# Minibinder variants against a bacterial MPN domain-containing protein

Target, a bacterial MPN domain-containing protein: MDIKKESKISSFTVHDLPKPERPRERLGKYGAEALSAQELLALVLGRGIPKKSVMNIAQELLSKFGNIKAISEATIEELSQIRGIGFAKAAQIKACFELGKRGDLEPELIDCNIKNPQNVVRAIRASIKDKAKEHFKLIILNPRNKIIAISTISIGTLNASLVHPREVFKEAIIHNAASVVLVHNHPSGDTEPSEEDLKITKRLIEAGEILGIEVLDHIIIAKNDFCSFKERGLL

Starting binder: MSAERFKHAMSQLLRDDGSDPEFERLKNEAAAALEAGDRARFRRVLRRLLLAAGPEFATDEIVDLVVDAAIRLAQ

Co-folded model of the target and the binder:
């Protein structure tokens, strides 16, 4: 870690970016969500090679595959066609995407029946990473009431979550929804619907009428409990 | 679907408060076309309304889905 560390640092600092603009420094100051896909890939790759910066390698990945999804689906062999990506770096890329995939419990709900809300509530509660904010999610159902998609509509502050009907139904139409279920969390831990929750639910039901898309329920999730509008007779 | 219910549902989708005379005219024209069974006129006017929500709503696929849903509910 000693003398050779200095030579490695010199190799990358001279050509990449000023120190405050480096992806590692930006992540520490602003968080991962502030970084571009190129910056995130550069962090995963770690370092470049002589005469080819890690930022240039990351840009070549994006250019070759077109988007993040295509990169995630590439084989080790395909990734290694890029100069500067050998087996070790390709394996790091694959591991990064696999860890992300394993952290998402919502895909396990696909093709599940909505009749048993306990499993749905547990999976959605686990998928909400920043529990201090209200997350509004849309469960999209086919005519047999099977879950075909789950979309996040908004992430808000503790005092406000504005759900616009056009954004909700755009997602529903794109997925060919027959019906939907609304879900959001209350960071306070109180499952009681607010006046705003009641108003937005009514607006979504009324907007759904013109689209032929029924709102079957609205579920409010807290840490250890949930409220179903349908079970409470609020629908 | 009655003309009043169609206009109300469209106002909820658009967050329209009824103060824009052009939107009111288009909603009335669409409701009249729906009542008359005039699919072509309804589709044409509906596209203009959906464009107000955003260009992503005014694609042929989405406009046709809304037309089909509105006609089913009118029966």
């Amino acid at each position: 870690m000693d003398i050779k560390k200095e030579s490695k640092i010199s190799s990358f600092t001279v050509h990449d970016l000023p120190k405050p603009e480096r992806p590692r420094e930006r992540l520490g100051k602003y968080g991962a969500e502030a970084l571009s896909a190129q910056e995130l890939l550069a962090l995963v790759l770690g370092r470049g090679i002589p005469k080819k910066s890690v930022m240039n390698i990351a840009q070549e990945l994006l250019s070759k595959f077109g988007n993040i999804k295509a990169i995630s689906e590439a084989t080790i062999e395909e990734l290694s066609q890029i100069r500067g990506i050998g087996f070790a770096k390709a394996a790091q890329i694959k591991a990064c995407f696999e860890l992300g995939k394993r952290g998402d419990l919502e895909p396990e709900l696909i093709d599940c029946n909505i009749k048993n809300p306990q499993n749905v509530v547990r999976a959605i509660r686990a998928s909400i990473k920043d529990k201090a904010k209200e997350h509004f999610k849309l469960i999209i159902l086919n005519p047999r009431n099977k879950i075909i998609a789950i979309s996040t509509i908004s992430i808000g502050t503790l005092n406000a979550s504005l759900v616009h009907p056009r954004e909700v139904f755009k997602e529903a139409i794109i997925h060919n929804a027959a019906s939907v279920v609304l879900v959001h969390n209350h960071p306070s831990g109180d499952t009681e619907p607010s006046e705003e929750d009641l108003k937005i639910t009514k607006r979504l039901i009324e907007a759904g009428e013109i689209l032929g898309i029924e709102v079957l329920d609205h579920i409010i999730i807290a840490k250890n409990d949930f409220c179903s509008f349908k079970e409470r007779g609020l629908l | 679907m009655s003309a009043e219910r169609f206009k109300h549902a469209m106002s909820q989708l658009l967050r329209d408060d009824g103060s824009d005379p052009e939107f009111e005219r288009l909603k009335n024209e669409a409701a009249a076309a729906l009542e008359a069974g005039d699919r072509a006129r309804f589709r044409r006017v509906l596209r203009r309304l959906l464009l107000a929500a955003g260009p992503e709503f005014a694609t042929d696929e989405i406009v046709d889905l809304v037309v089909d849903a509105a006609i089913r509910l009118a029966q």

All structures and binding effects here are computed, and would need experiments to confirm them.

## A53E

In the A53E variant, predicted recognition of the target is poorer than in the starting design, which remains the baseline. Binder A53, in helix 3, makes a backbone hydrogen bond to target R166. Glutamate might seem a natural partner for arginine, but the variant cannot be placed reliably on the target, so the cause is unclear.

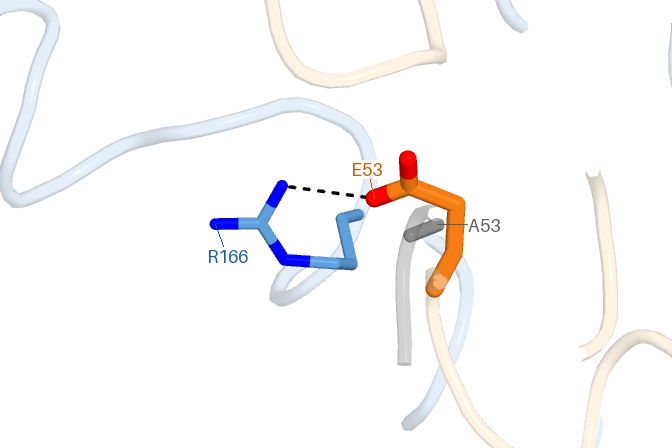
A53E near target R166, with the old side chain gray, the new one orange and target residues blue. Each close-up shows one of several predicted models, with close polar atoms joined by dashes; the text follows the consensus of the predictions, so the two can differ.

## E56Y

After E56Y, predicted affinity is lower, and the baseline stays. Binder loop residue E56 lies against target K170 and forms a salt bridge with it. The variant has no dependable pose, but losing that charge pair is a plausible cost.

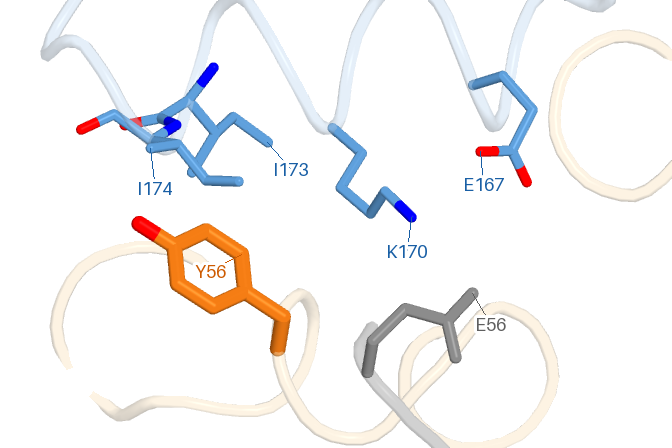
E56Y beside target E167, K170, I173 and I174.

## L65R

With L65R, the binder is predicted to hold the target more firmly, and this becomes the baseline. L65, in binder helix 4, has no steady target contact, whereas arginine just reaches target A177, L211, G212 and I213. Its longer, polar side chain may suit this largely loop-formed patch, although binder A53 loses its hydrogen bond to target R166.

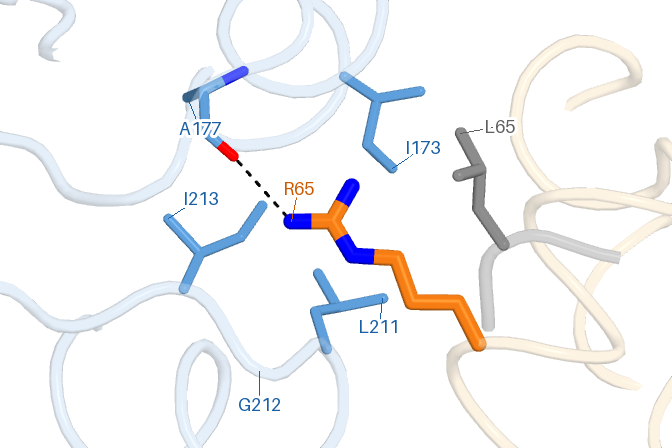
L65R beside target I173, A177, L211, G212 and I213.

## L73Y

Given L73Y, the binder is expected to bind about as well, and the substitution is not kept. L73, in binder helix 4, only grazes target E209, and tyrosine finds no steady partner. Packing against target I210 passes from binder A9 to M10, apparently an even exchange.

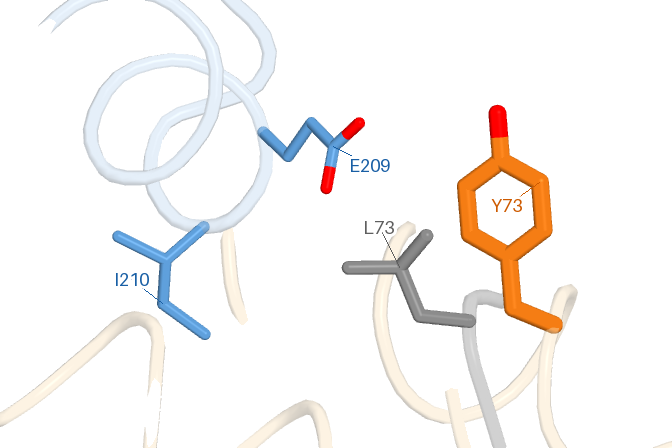
L73Y near target E209 and I210.

## A9K+R15Y+R65L

With A9K+R15Y+R65L, modelled association deteriorates sharply, and none is retained. In the baseline, binder A9 in helix 1 rests on target I210, while binder loop residue R15 hydrogen-bonds to target S161 and leans on H164. The variant puts a charge at a hydrophobic contact, replaces that arginine and undoes the favorable L65R. No reliable pose emerges, and the effects cannot be separated.

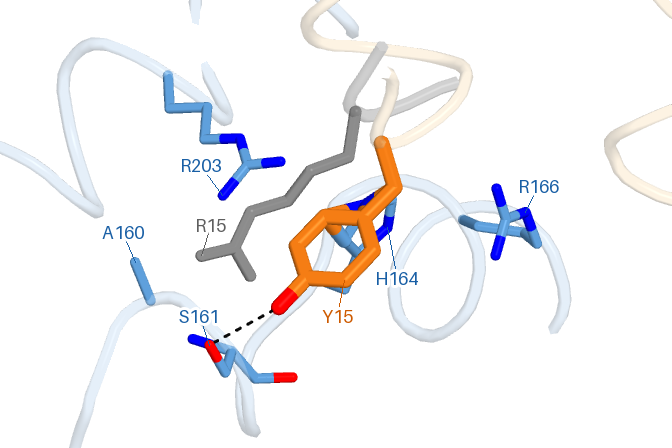
R15Y with target A160, S161, H164, R166 and R203.

## R15G+F57H

In the R15G+F57H variant, predicted recognition is far poorer than in the baseline, which stands. Binder loop residue F57 nestles among target R166, F169, K170, I173 and L211, but histidine keeps only R166. Binder G15 loses the bond to target S161 and merely brushes H164 and R203.

Contacts shift elsewhere too: binder L13 gains target A207, while binder E56 stops packing against target K170. The smaller, more polar histidine probably fills the hydrophobic site poorly, though glycine may also loosen its own loop.

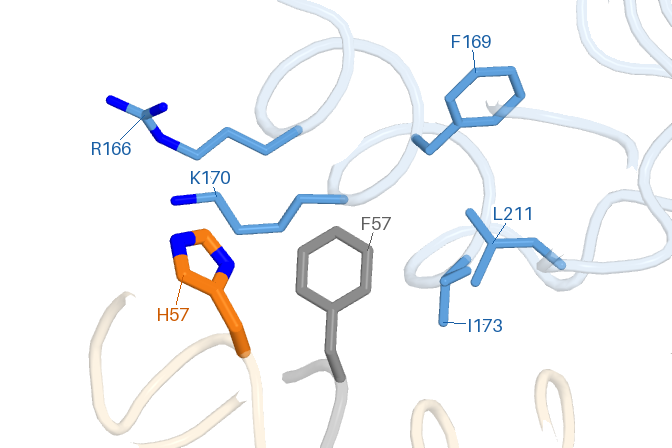
F57H among target R166, F169, K170, I173 and L211.

## H8F+F57E

After H8F+F57E, computed affinity is much lower, and neither is kept. H8, in binder helix 1, touches and hydrogen-bonds to target E206, a bond that a phenylalanine side chain cannot make. F57E puts a carboxylate where the binder's ring meets target F169, I173 and L211. Either could hurt, but there is no trustworthy pose to examine.

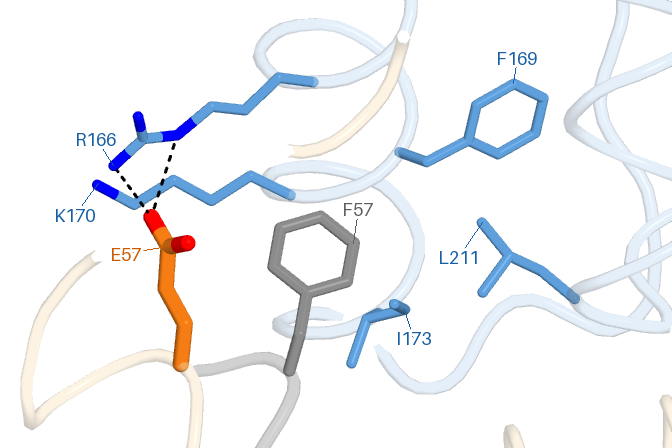
F57E with target R166, F169, K170, I173 and L211.

## F6H+L13F+A53D

With F6H+L13F+A53D, the binder is predicted to hold the target far less firmly, so the baseline is unchanged. Binder F6 and L13, in helix 1, normally meet target I210 and L211 respectively, and binder A53 sits against target R166. Added polarity at 6 and 53 or bulk at 13 could disturb this packing, but the variant's placement is too uncertain to tell.

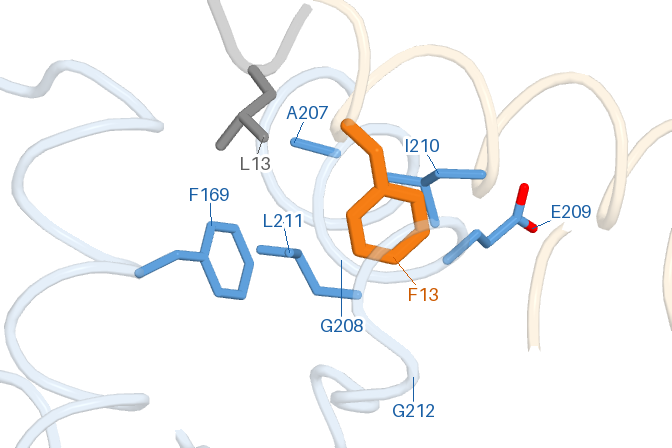
L13F, with the variant laid onto the earlier design's pose, near target F169, A207, I210 and L211.

## A9V+R15D

Given A9V+R15D, the binder is expected to bind better, and both join the baseline. In binder helix 1, V9 keeps alanine's contact with target I210 and adds E206. Binder D15 hydrogen-bonds to target H164, replacing arginine's packing there and its bond to S161. Binder L14 also gains a backbone hydrogen bond to target R166, and binder R65 settles against target L211 and G212. Fuller packing at 9 and a negative charge near target R166 may each help, but neither is tested alone.

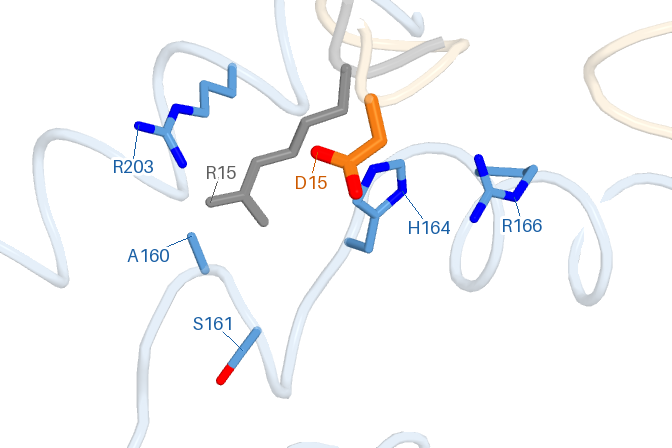
R15D with target A160, S161, H164, R166 and R203.

## V66S

With V66S, modelled association improves, and serine is carried forward. V66, in binder helix 4, lies against target I210 and L211. Serine keeps the L211 contact and hydrogen-bonds to the I210 backbone. Binder R65 trades packing for hydrogen bonds to the backbone of target A177 and G212, and binder E56 regains its salt bridge to target K170. The small hydroxyl side chain may let the helix settle into these polar contacts, outweighing binder A69's lost packing against target I210.

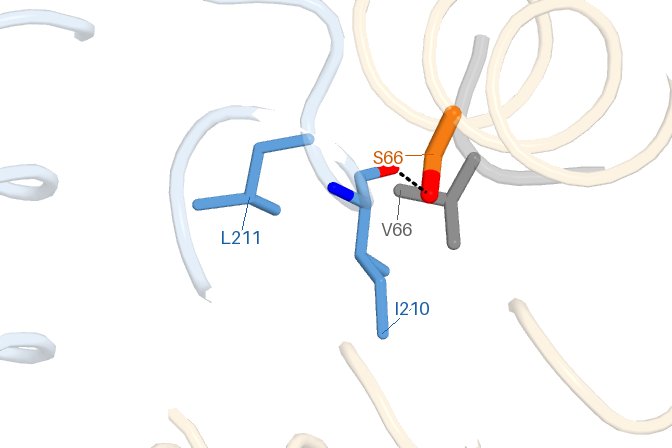
V66S beside target I210 and L211.

## R65V

In the R65V variant, predicted recognition is poorer than in the baseline, so arginine stays. Binder R65 hydrogen-bonds to the backbone of target A177, A178 and G212. Valine only rests against G212, and binder S66 loses its contact with target L211. This stretch of backbone appears to favor a long hydrogen-bond donor, consistent with arginine also outranking leucine.

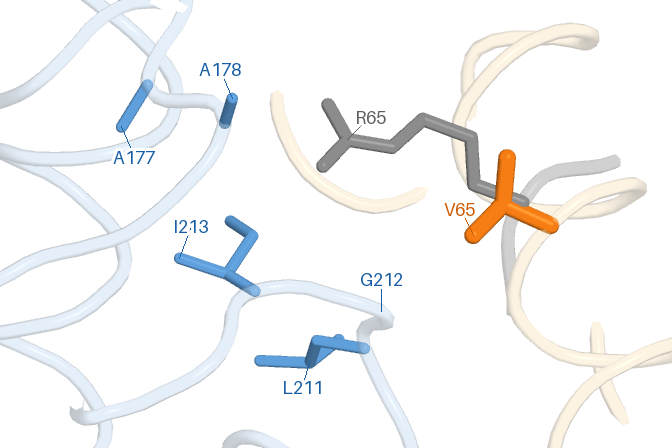
R65V with target A177, A178, L211, G212 and I213.

## S66T

After S66T, predicted affinity is lower, and the baseline keeps serine. Binder T66 touches target I210 and L211, as valine does, but lacks serine's bond to the I210 backbone. Threonine and valine both branch at the beta carbon, which may prevent the close approach that this bond needs.

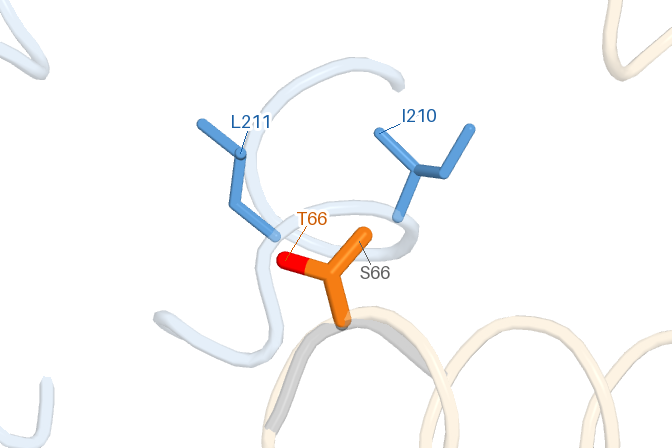
S66T beside target I210 and L211.

## L13Y+D15Q

With L13Y+D15Q, the binder is predicted to hold the target less firmly, and neither is adopted. Binder L13 contacts target P165, R166 and L211. Tyrosine gives up P165 but adds F169, A207 and I210, with a hydrogen bond to the A207 backbone. Binder Q15 packs and hydrogen-bonds with target H164 and R166, which aspartate only skims in this baseline.

These richer contacts do not explain the decline. Binder M1 loses target I210 and binder A53 loses target R166, so the larger side chains may be displacing other parts of the interface.

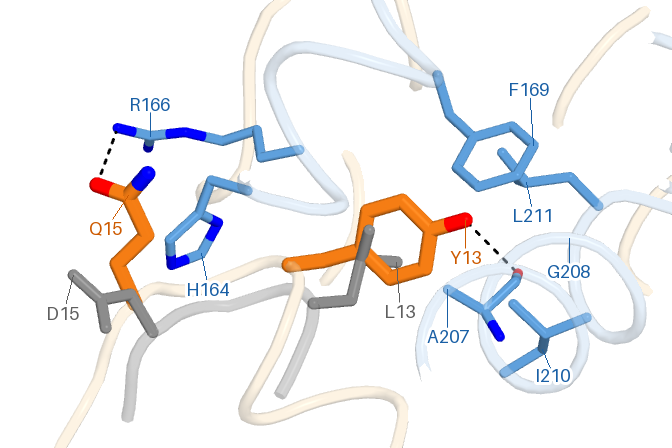
L13Y+D15Q among target H164, R166, F169, A207, I210 and L211.

## R5Y+F23L+A70V

Given R5Y+F23L+A70V, the binder is expected to bind better, and all three enter the baseline. In binder helix 1, R5's salt bridge to target E209 gives way to a tyrosine that hydrogen-bonds to E209 and lies against E206. In binder helix 4, V70 reaches target I210, where alanine has no steady contact, although binder S66 loses its packing with target L211. Position 23, in binder helix 2, has no steady target contact with either side chain. The added packing is a plausible benefit, but no single substitution can be credited.

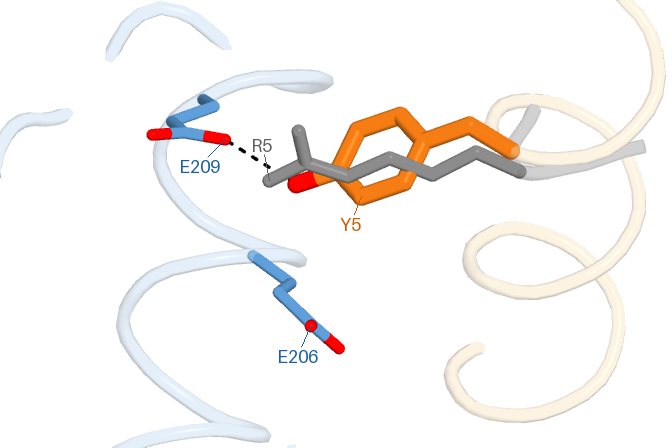
R5Y beside target E206 and E209.

## F57K

With F57K, modelled association deteriorates greatly, and phenylalanine stays. Binder K57 hydrogen-bonds to the backbone of target R166 and touches I173, but loses the ring's packing with R166, F169, K170 and L211. Binder L13 and A53 also lose their packing with target R166. This lone substitution shows that position 57 matters, probably because a broad hydrophobic ring fills the site and steadies neighboring contacts.

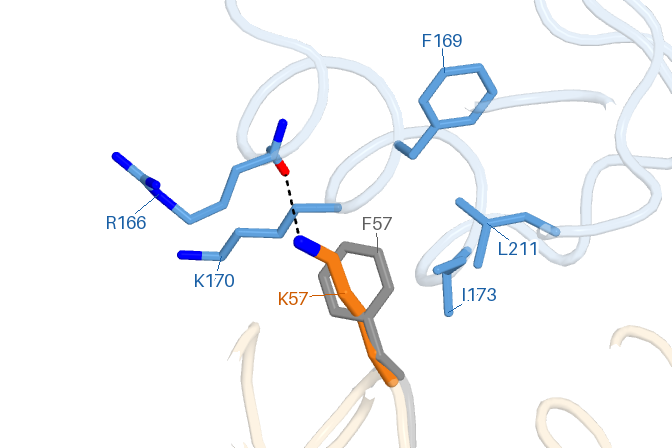
F57K among target R166, F169, K170, I173 and L211.

## D15R+F57L+A69V

In the D15R+F57L+A69V variant, predicted recognition is poorer than in the baseline, which is retained. Binder L57 keeps target K170, I173 and L211 but misses R166 and F169. Binder R15 adds a hydrogen bond to the existing contact with target H164, yet brings positive charge close to R166. Position 69, in binder helix 4, only grazes the target as alanine or valine. Binder L14 and A53 also lose their contacts with target R166. Incomplete filling at 57 is a plausible cause, though it is not isolated.

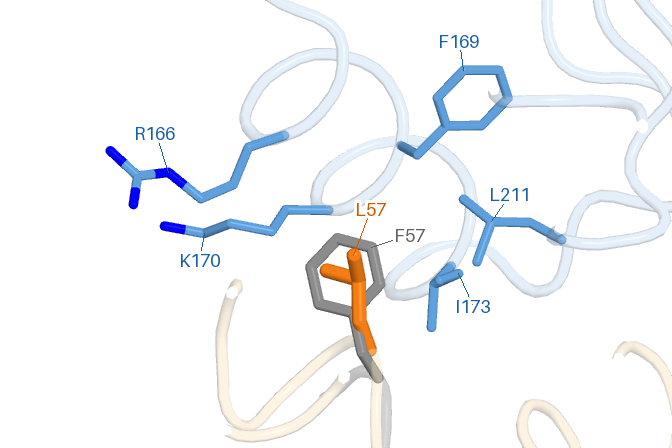
F57L among target R166, F169, K170, I173 and L211.

## M10H+R65Y

After M10H+R65Y, computed affinity is much lower, and neither is kept. Position 10, in binder helix 1, just brushes target I210 before and after. Binder Y65 lies against target I210, L211 and G212 but lacks arginine's bonds to the backbone of A177, A178 and G212. The salt bridge from binder E56 to target K170 also disappears. A cost from losing those backbone bonds would fit R65V, although H10 may contribute.

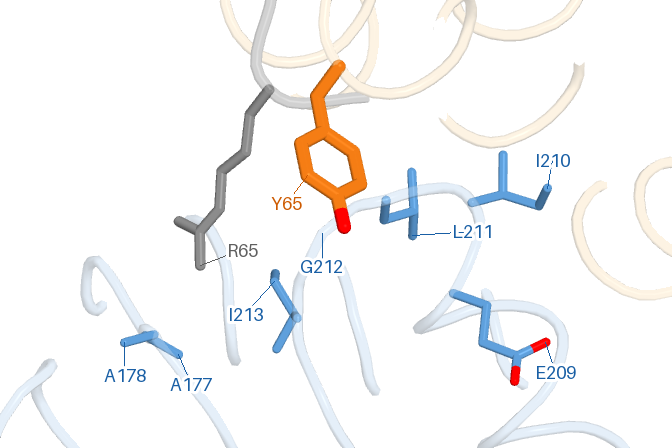
R65Y with target A177, A178, I210, L211 and G212.

## Y5W+D15K+A69S

With Y5W+D15K+A69S, the binder is predicted to hold the target about as firmly, and the baseline stands. Binder W5 moves its hydrogen bond from target E209 to E206 and adds packing with I210. Binder S69 bonds to the backbone of target E209, which alanine only skims. Binder K15 touches target H164 and R166 but places like charges together, and binder L14 loses its backbone bond to R166. The gains and losses may cancel.

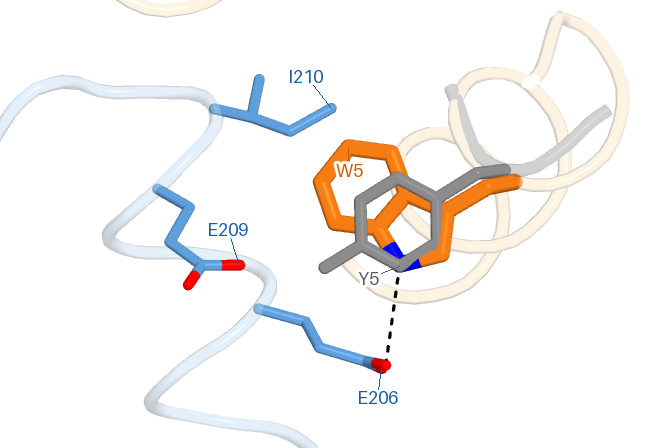
Y5W beside target E206, E209 and I210.

## R5Y+A9V+R15D+F23L+L65R+V66S+A70V

These accumulated substitutions give the best design overall, which has a confidently modelled interface and is predicted to bind far better than the start.

Its sequence: MSAEYFKHVMSQLLDDDGSDPELERLKNEAAAALEAGDRARFRRVLRRLLLAAGPEFATDEIVDRSVDAVIRLAQ

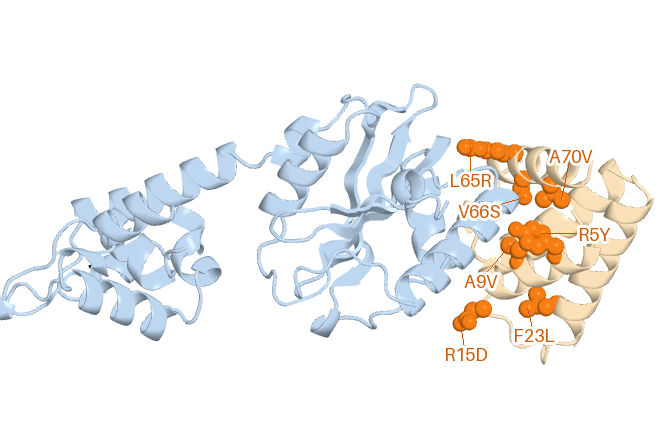
The whole final complex, with the target pale blue, the binder pale orange and side chains that differ from the start as orange spheres.

## What the predictions favor

The predictions favor a hydrophobic center bordered by polar contacts. Binder position 57 does best as phenylalanine, filling the site formed by target R166, F169, K170, I173 and L211, with binder L13 and I62 sharing parts of that surface. Binder F6, V9 and V70 cover target I210, and binder Y5 meets target E206 and E209, although the evidence for these choices comes from combined substitutions.

Along the target's exposed backbone, the predictions favor a long donor at binder position 65, where arginine reaches target A177, A178 and G212, and a small unbranched hydroxyl at 66, where serine bonds to target I210. Acidic side chains appear to suit the basic edge: binder E56 pairs with target K170, and binder D15, with less certain benefit, sits by target H164.

The substitutions to avoid are charged or smaller side chains at binder position 57, hydrophobic or aromatic ones at 65, beta-branched ones at 66, acids at 53 and loss of the acid at 56. Aromatic residues at 13 also appear only in poorer variants, always alongside other changes, and the tyrosine variant shows that extra contacts need not improve predicted binding.